Side-chain chemistry of a minibinder for a bacterial DUF86 domain-containing protein

The site on this bacterial DUF86 domain-containing protein is a long, mostly helical surface where aliphatic and aromatic side chains lie among charged ones. A binder has to cover the nonpolar groups without crowding them, while leaving nearby charges either water or a partner. The structures and outcomes here come from a structural model, so they are plausible predictions that no experiment has checked.

Target sequence: MCVPSSDPIQRFQDILENIARIERYTDGFDLPAFMGDHRTYDAVERCLERISEASKKLGTVAETLCPDIPWPKIRALGNFLRHE

Starting minibinder, 93 residues: MSLIESVVEAAENSSSDREKKIAFAGASFIEEVDELEEIEEELEELLDDDDDDDDELEELLRKRPEKLGFIGVLLIAGAPVLKEILEELKKEE

The two are predicted to dock like this:
């Protein structure tokens, strides 16, 4: 099935893949070490932007499927992270 | 103490119920995103016109990666719910 840009399965896969990347990046770090590693937290920031973008493409389907997740805040991440 | 241990400890203090842990993580996520947005706005203002606030700039730059980390860990805590939804979507296809 070919569904342009709004395929819910693909959007959830994108979100989960980037969450898994964040988990790998933070594995083995305590808080002080993470805060001092610019490459690592820059990589986490990129994952957050991708998660935010996938959440925007998912649209209101996200709230229907997972109403307990604060989707508006997830979507808002991409609005201010890219300005820096 | 790891970032994950910090989030798990806070959730356990509020309840051991899985639904209550998810609600706590969601509320914490909202708070952390709001704080990160405030940090970004304050950094923008300081970088525009004011060189007298070097201590404030340093504090904001230190806090920013902390918030990125907490937001990431809170998303990790929510991932099992998202995985369940993905598996259900695959069955309906």

At the start, binder helix 3 runs from target Met35 and Tyr41, past Ile19, to Phe12 and Ile9. Helix 2 covers the target from Pro70 to Phe80. Each round mutates the template, meaning the best design so far, and is compared with it. All mutations are in the binder.

Round 1 combines p.Glu40Ile and p.Ile76Glu, and computed binding goes down sharply. In the template, Glu40 of helix 2 rests on target Phe80 near two target glutamates, while Ile76 of helix 3 meets target Ile19, Ile22 and Glu23. The variant has no reliable placement. A carboxylate beside nonpolar groups and another acid may outweigh any relief of repulsion at position 40.

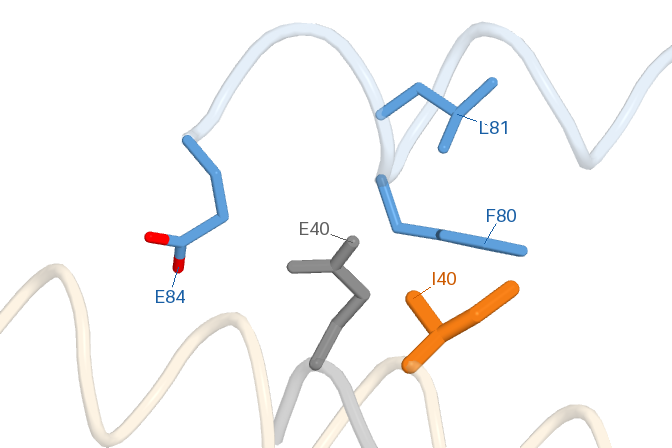
Mutation p.Glu40Ile, laid onto the template's pose by target Phe80, Leu81 and Glu84, with the old side chain gray, the new one orange and the target's residues blue. Each close-up shows one of several predicted models, with close polar atoms joined by dashes; some don't hold up in repeat predictions, and the text doesn't count them.

In round 2, p.Gly69Ala with p.Leu75Ala scores far below the template. Both sit in helix 3, where Gly69 grazes target Phe34 and Leu75 lies against target Ile19. No dependable complex emerges. Shortening the leucine probably removes nonpolar cover, though a new methyl at position 69 could also crowd its surroundings.

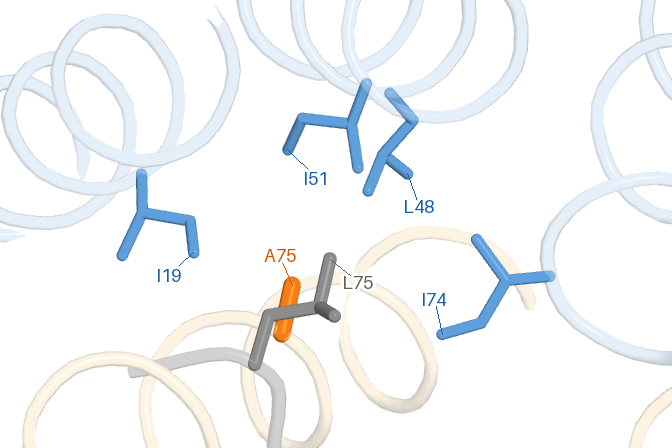
Mutation p.Leu75Ala with target Ile19, Leu48, Ile51 and Ile74.

Round 3 brings p.Met1Lys, p.Gly26Ile, p.Ile30Gln and p.Asp34Tyr, a set predicted to be severely damaging. The template's Met1 only brushes target Asp30. On helix 2, Gly26 skims target Pro70, Ile30 covers target Pro70 and Lys73, and Asp34 forms a salt bridge with that lysine. Tyrosine cannot keep the charge pair and isoleucine needs more room than glycine, either of which might explain why the docking becomes uncertain.

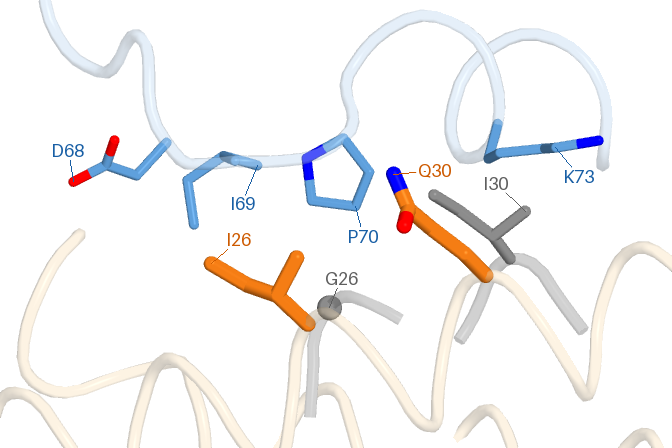
Mutations p.Ile30Gln and p.Gly26Ile with target Asp68, Ile69, Pro70 and Lys73.

With p.Met1Arg, p.Glu37Leu, p.Ile76Arg and p.Lys90Ile in round 4, computed binding falls steeply. Binder Met1 and Lys90 have only glancing contacts beforehand, and Glu37 lies on target Phe80. The variant cannot be placed with confidence. Both charges have now accompanied a large loss at position 76, suggesting that target Ile19 and Ile22 need a nonpolar neighbor, although neither change is tested alone.

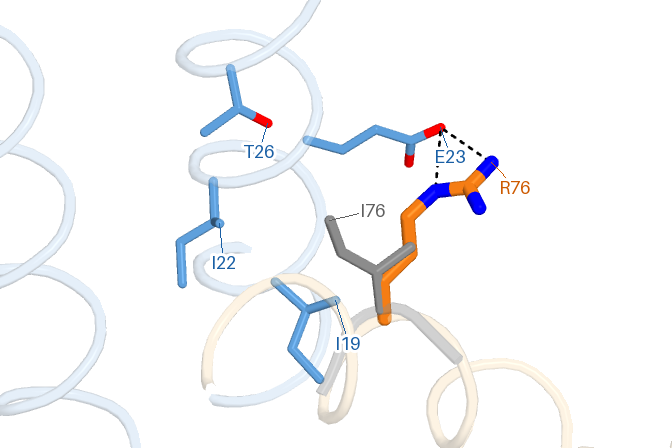
Mutation p.Ile76Arg with target Ile19, Ile22, Glu23 and Thr26.

Round 5 pairs p.Lys83Phe with p.Leu89Trp and scores well below the template. Late in helix 3, Phe83 keeps the lysine's contact with target Leu16. Trp89 retains target Pro8, Ile9 and Leu65 but trades Phe12 for Val61, and binder Leu68 shifts from target Tyr41 to Leu48. The broad indole may be unable to settle against target Phe12 as leucine does.

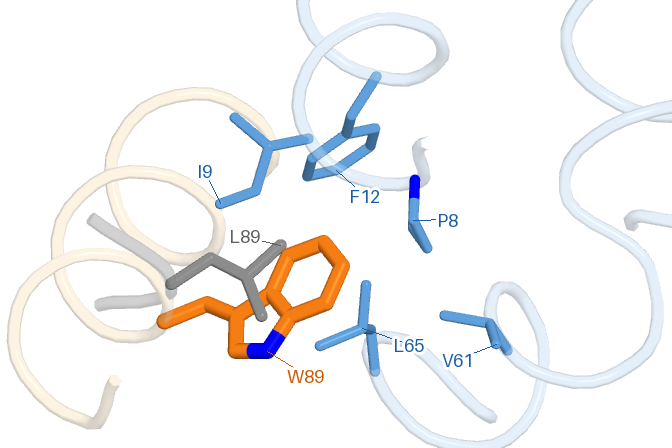
Mutation p.Leu89Trp with target Pro8, Ile9, Phe12, Val61 and Leu65.

The round 6 mutations, p.Ser2Ala, p.Val33Lys, p.Pro65Ile and p.Leu86Lys, are predicted to be highly damaging. In the template, Ser2 hardly reaches the target and Pro65 meets target Met35 and Tyr41. Val33 sits against target Lys73, Leu77 and Phe80, and Leu86 against target Ile9, Phe12, Gln13 and Leu16. No convincing pose remains, plausibly because two lysines would have to shed water in largely nonpolar places.

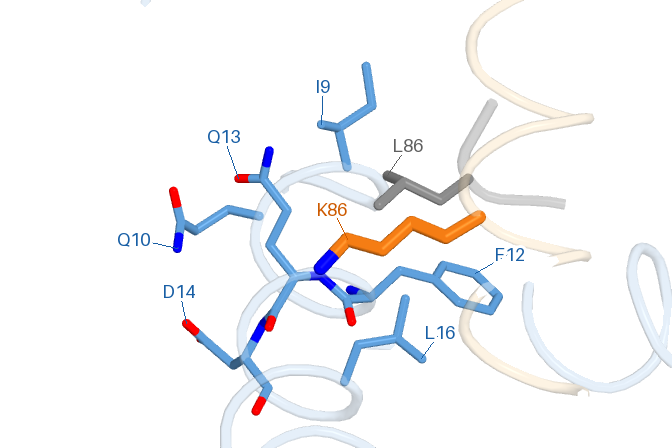
Mutation p.Leu86Lys, overlaid on the template's pose, with target Ile9, Gln10, Phe12, Gln13, Asp14 and Leu16.

Round 7 introduces p.Glu37Gln and p.Asp52Phe, and computed binding goes up. Gln37 on helix 2 touches target Phe80 just as the glutamate does, and loop position 52 has no lasting target contact in either form. The contacts do not explain the gain, though removing two negative charges from an acidic binder may contribute. Both mutations enter the template.

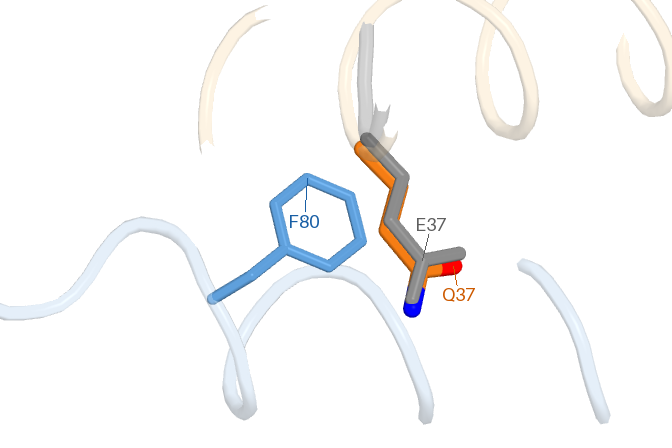
Mutation p.Glu37Gln with target Phe80.

In round 8, p.Leu3Trp, p.Leu36Phe, p.Leu82His and p.Leu89Phe send computed binding far down. Trp3 in helix 1 adds target Phe29 and Asp30 to its contacts, and Phe36 in helix 2 adds target Leu77. On helix 3, however, His82 and Phe89 both lose target Phe12, and Arg64 loses its salt bridge to target Glu84. As in round 5, poorer cover of target Phe12 is a likely cost.

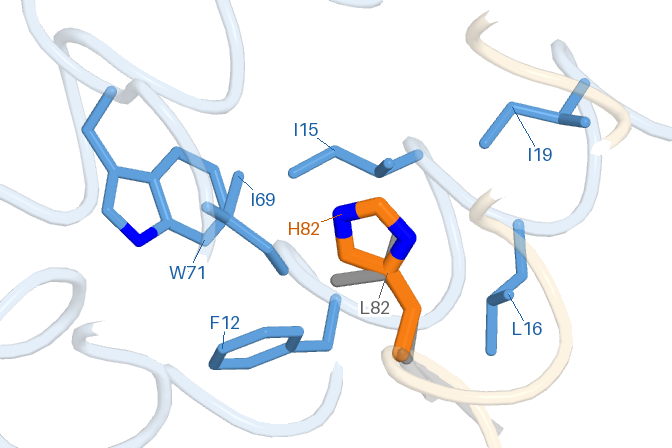
Mutation p.Leu82His with target Phe12, Ile15, Leu16, Ile19, Ile69 and Trp71.

Round 9 tries p.Leu47Glu and p.Pro65Val, which are predicted to be tolerated, with no clear change. Glu47 on helix 2 gains a salt bridge to target Arg82, as does binder Glu40, and Val65 adds target Phe34 to the proline's contacts. Meanwhile binder Arg64 leaves target Glu84 and nears the like charge of Arg82, and binder Leu68 loses target Tyr41. Gains and losses may cancel, and the template stands.

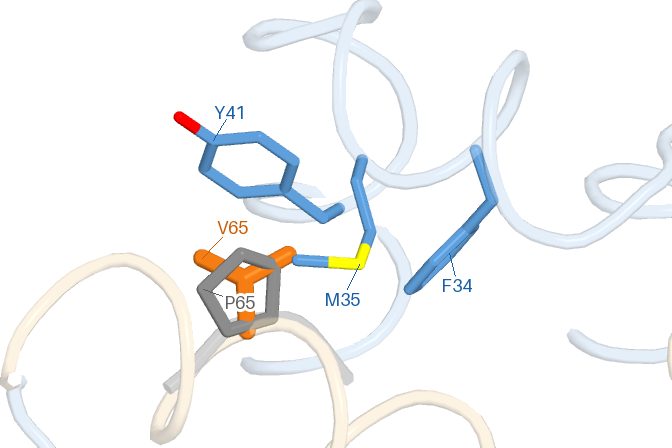
Mutation p.Pro65Val with target Phe34, Met35 and Tyr41.

Round 10 applies p.Gln37Glu, p.Phe52Asp, p.Pro65Ala and p.Ile85Val and scores about level with the template. On helix 3, Ala65 still meets target Met35 and Tyr41, and Val85 still meets target Phe12, Leu65 and Cys66, so smaller nonpolar groups seem adequate. The bridge from Arg64 to target Glu84 again disappears. Reversing round 7 has no net cost here, so its benefit may depend on context. The template keeps Gln37 and Phe52.

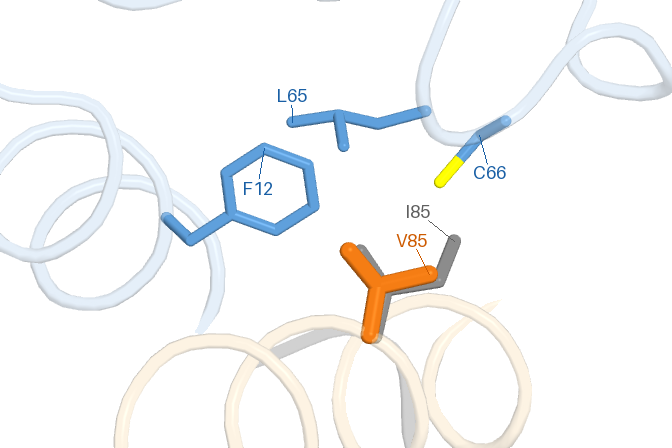
Mutation p.Ile85Val with target Phe12, Leu65 and Cys66.

For p.Phe70Ala, p.Ile71Val, p.Leu82Gln and p.Ile85Phe in round 11, computed binding drops heavily. Along the template's helix 3, Phe70 covers target Leu31, Ile71 reaches target Leu48 and Leu77, and Leu82 lies among target Phe12, Leu16, Ile69 and Trp71. The variant finds no trustworthy pose. Trimming two side chains, burying an amide and enlarging position 85 could each be responsible.

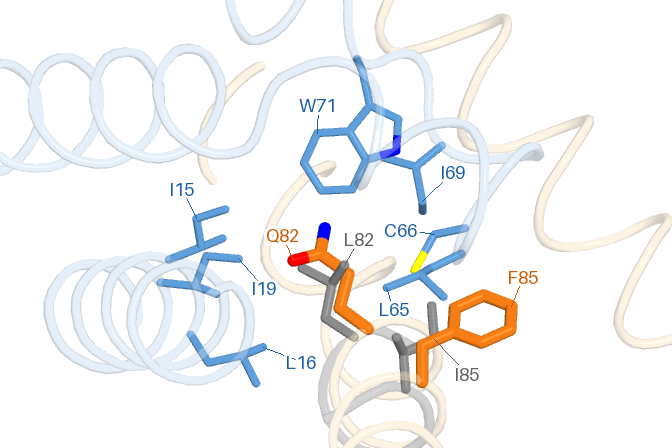
Mutations p.Leu82Gln and p.Ile85Phe with target Ile15, Leu16, Ile19, Leu65, Cys66, Ile69 and Trp71.

Round 12, with p.Phe29Tyr, p.Glu40Lys, p.Arg64Val and p.Lys90Phe, is predicted to be very damaging. Beforehand, binder Phe29 on helix 2 rests against target Pro70, Lys73 and Ile74, Arg64 pairs with target Glu45 and Glu84, and Lys90 touches target Ile9. The new arrangement is unresolved. Valine cannot form salt bridges, and the tyrosine hydroxyl may lack a partner.

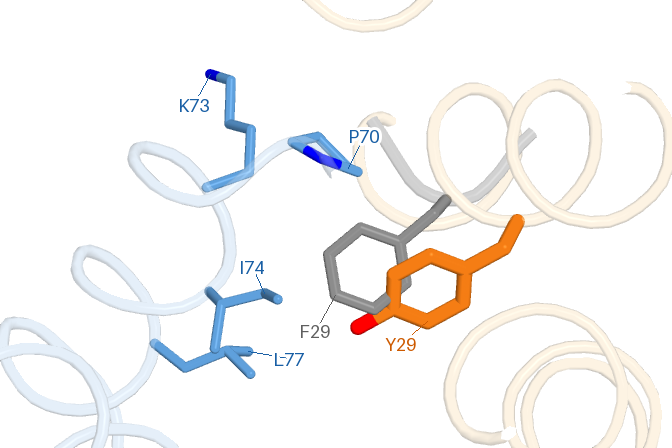
Mutation p.Phe29Tyr, set on the template's pose, with target Pro70, Lys73, Ile74 and Leu77.

In round 13, p.Leu36Trp plus p.Ala79Asn scores far below the template. Binder Leu36 normally lies on target Phe80 and Leu81, and Ala79 of helix 3 faces target Ile19. The variant's contacts are uncertain, but a bulky indole at one site or a polar amide at the other could keep the helices from seating.

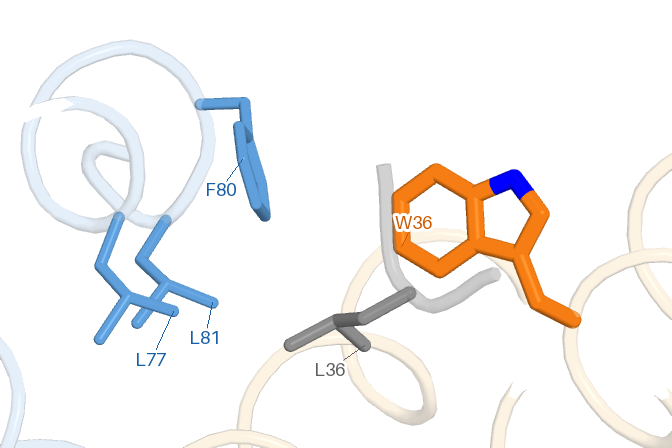
Mutation p.Leu36Trp, overlaid on the template's pose, with target Leu77, Phe80 and Leu81.

Round 14 makes p.Phe29Asn and p.Glu66Leu, and computed binding goes down a long way. Asparagine offers little of the ring surface that covers target Pro70 and Ile74, which may be why no firm pose appears. Binder Glu66, on helix 3 against target Leu31 and Met35, changes too and may share the blame.

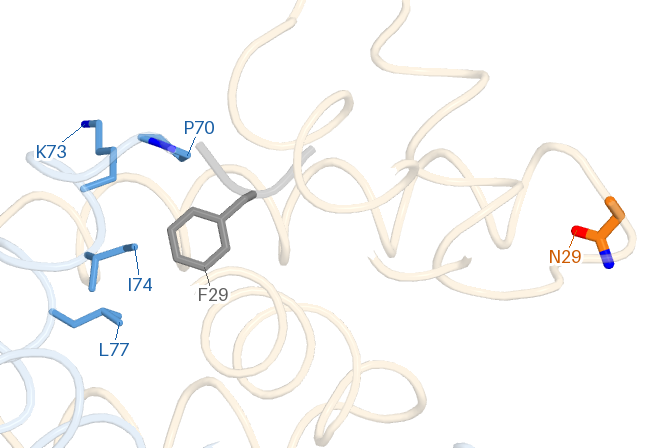
Mutation p.Phe29Asn, set on the template's pose, with target Pro70, Lys73, Ile74 and Leu77.

The pair p.Leu36Asp and p.Gly69Gln in round 15 is predicted to be strongly damaging. The binder's placement becomes unreliable. Aspartate would press a charge against target Phe80 and Leu81, where leucine offers hydrocarbon. Glutamine adds a whole side chain near target Phe34, where there may be little room.

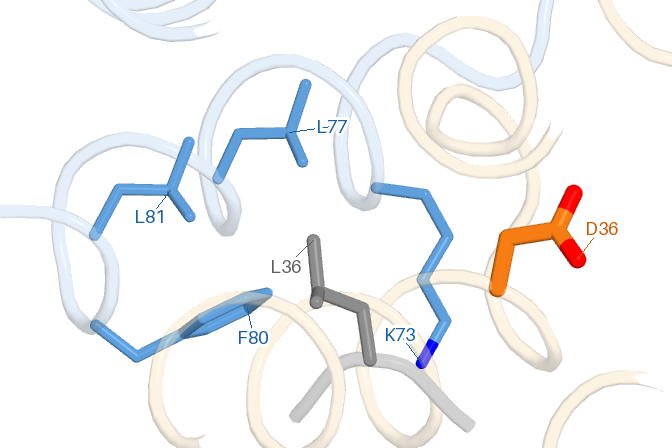
Mutation p.Leu36Asp, laid onto the template's pose, with target Lys73, Leu77, Phe80 and Leu81.

Round 16 joins p.Met1Tyr, p.Leu68Tyr, p.Gly69Val and p.Leu89Asp, and the variant scores far below the template. Binder Leu68 ordinarily meets target Tyr41 and Glu45, so enlarging both it and Gly69 may crowd helix 3. Asp89 would bring charge to the nonpolar patch around target Ile9, Phe12 and Leu65. With no credible complex to inspect, either explanation remains open.

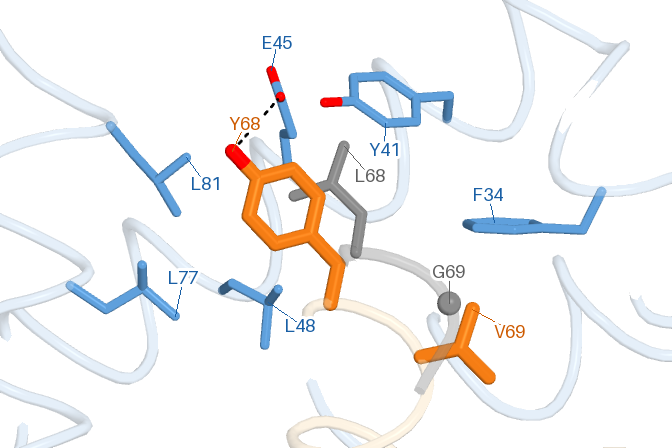
Mutations p.Leu68Tyr and p.Gly69Val with target Phe34, Tyr41, Glu45, Leu48, Leu77 and Leu81.

With p.Phe29His and p.Glu40Ser in round 17, computed binding goes down markedly. The pose is again in doubt. Every replacement for binder Phe29 has been more polar, consistent with target Pro70 and Ile74 preferring a plain hydrocarbon ring. Yet every variant lacking Glu40 has also fared badly, so its contact with target Phe80 may matter despite the nearby acids.

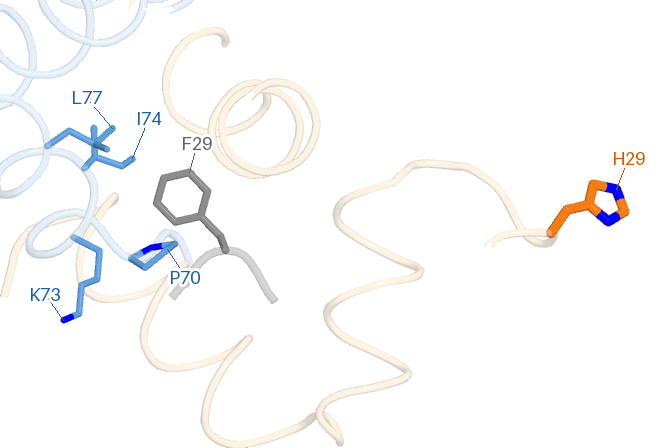
Mutation p.Phe29His, overlaid on the template's pose, with target Pro70, Lys73, Ile74 and Leu77.

Round 18 brings p.Ser2Thr, p.Lys20Gly, p.Leu82Ile and p.Leu86Tyr, a set predicted to be advantageous. Tyr86 keeps the leucine's contacts and adds a hydrogen bond to target Gln13, apparently suiting a patch that is part nonpolar and part polar. Ile82 gives up target Trp71 but holds Phe12, unlike the earlier histidine. Thr2 settles on target Gly28 and Phe29, and binder Leu3 gains a backbone hydrogen bond to the latter.

Elsewhere, Leu75 extends to target Ile51 and Ile74, while Leu89 loses target Pro8. Position 20 on helix 2 has no persistent target contact before or after. No single mutation can take the credit, and all four pass into the template.

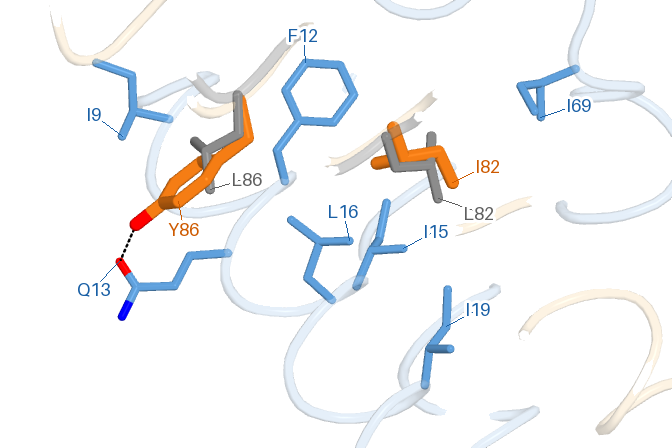
Mutations p.Leu82Ile and p.Leu86Tyr with target Ile9, Phe12, Gln13, Ile15, Leu16, Ile19 and Ile69.

In round 19, p.Ala79Val and p.Glu93Trp leave computed binding essentially unchanged. Val79 stays on target Ile19, and the terminal Trp93 reaches target Ser5 as well as Ile9. Binder Ile76 loses target Ile19 and Ile22, however, and Val81 moves from target Ile69 to Cys66. The added bulk seems only to redistribute the packing, and neither mutation is kept.

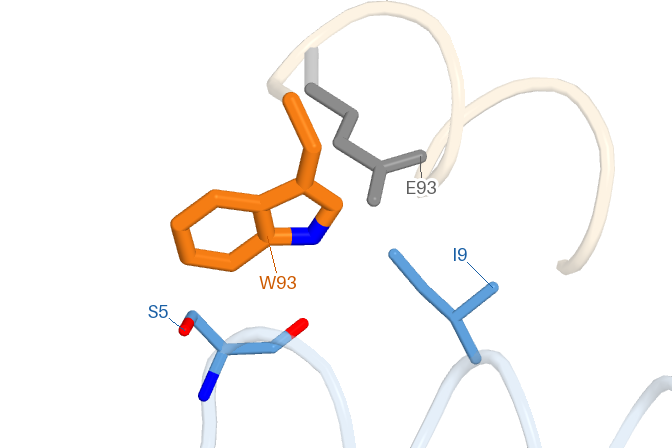
Mutation p.Glu93Trp with target Ser5 and Ile9.

The best design overall is the round 18 template, which scores above the start and has a confidently predicted interface. It carries p.Ser2Thr, p.Lys20Gly, p.Glu37Gln, p.Asp52Phe, p.Leu82Ile and p.Leu86Tyr.

Final sequence: MTLIESVVEAAENSSSDREGKIAFAGASFIEEVDELQEIEEELEELLDDDDFDDDELEELLRKRPEKLGFIGVLLIAGAPVIKEIYEELKKEE

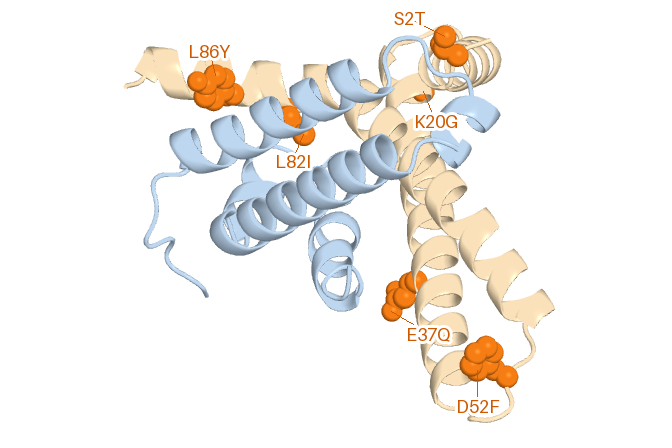
The whole final complex, with the target pale blue, the binder pale orange and side chains that differ from the start as orange spheres.

The predictions favor a continuous nonpolar face on binder helix 3. Ile71, Leu75 and Ile76 cover the middle of the site, and aliphatic side chains at 82, 85 and 89 surround target Phe12. Tyrosine at 86 offers both packing and a hydrogen bond, while 65 and 79 accept small nonpolar alternatives. On helix 2, the favored pattern is phenylalanine at 29, aliphatic groups at 30, 33 and 36, and Gln37 and Glu40 beside target Phe80. Salt bridges from Asp34 to target Lys73 and from Arg64 to target Glu45 accompany this packing, and binder Thr2 and Leu3 hold the loop around target Phe29.

The predictions disfavor charged or strongly polar groups on these nonpolar faces, large rings at 89 and, more tentatively, any replacement of Gly69 or Glu40. Because the mutations always come in groups, each preference is an inference. Across the rounds, new contacts appear most useful when the existing cover of target Phe12 and Ile19 stays intact.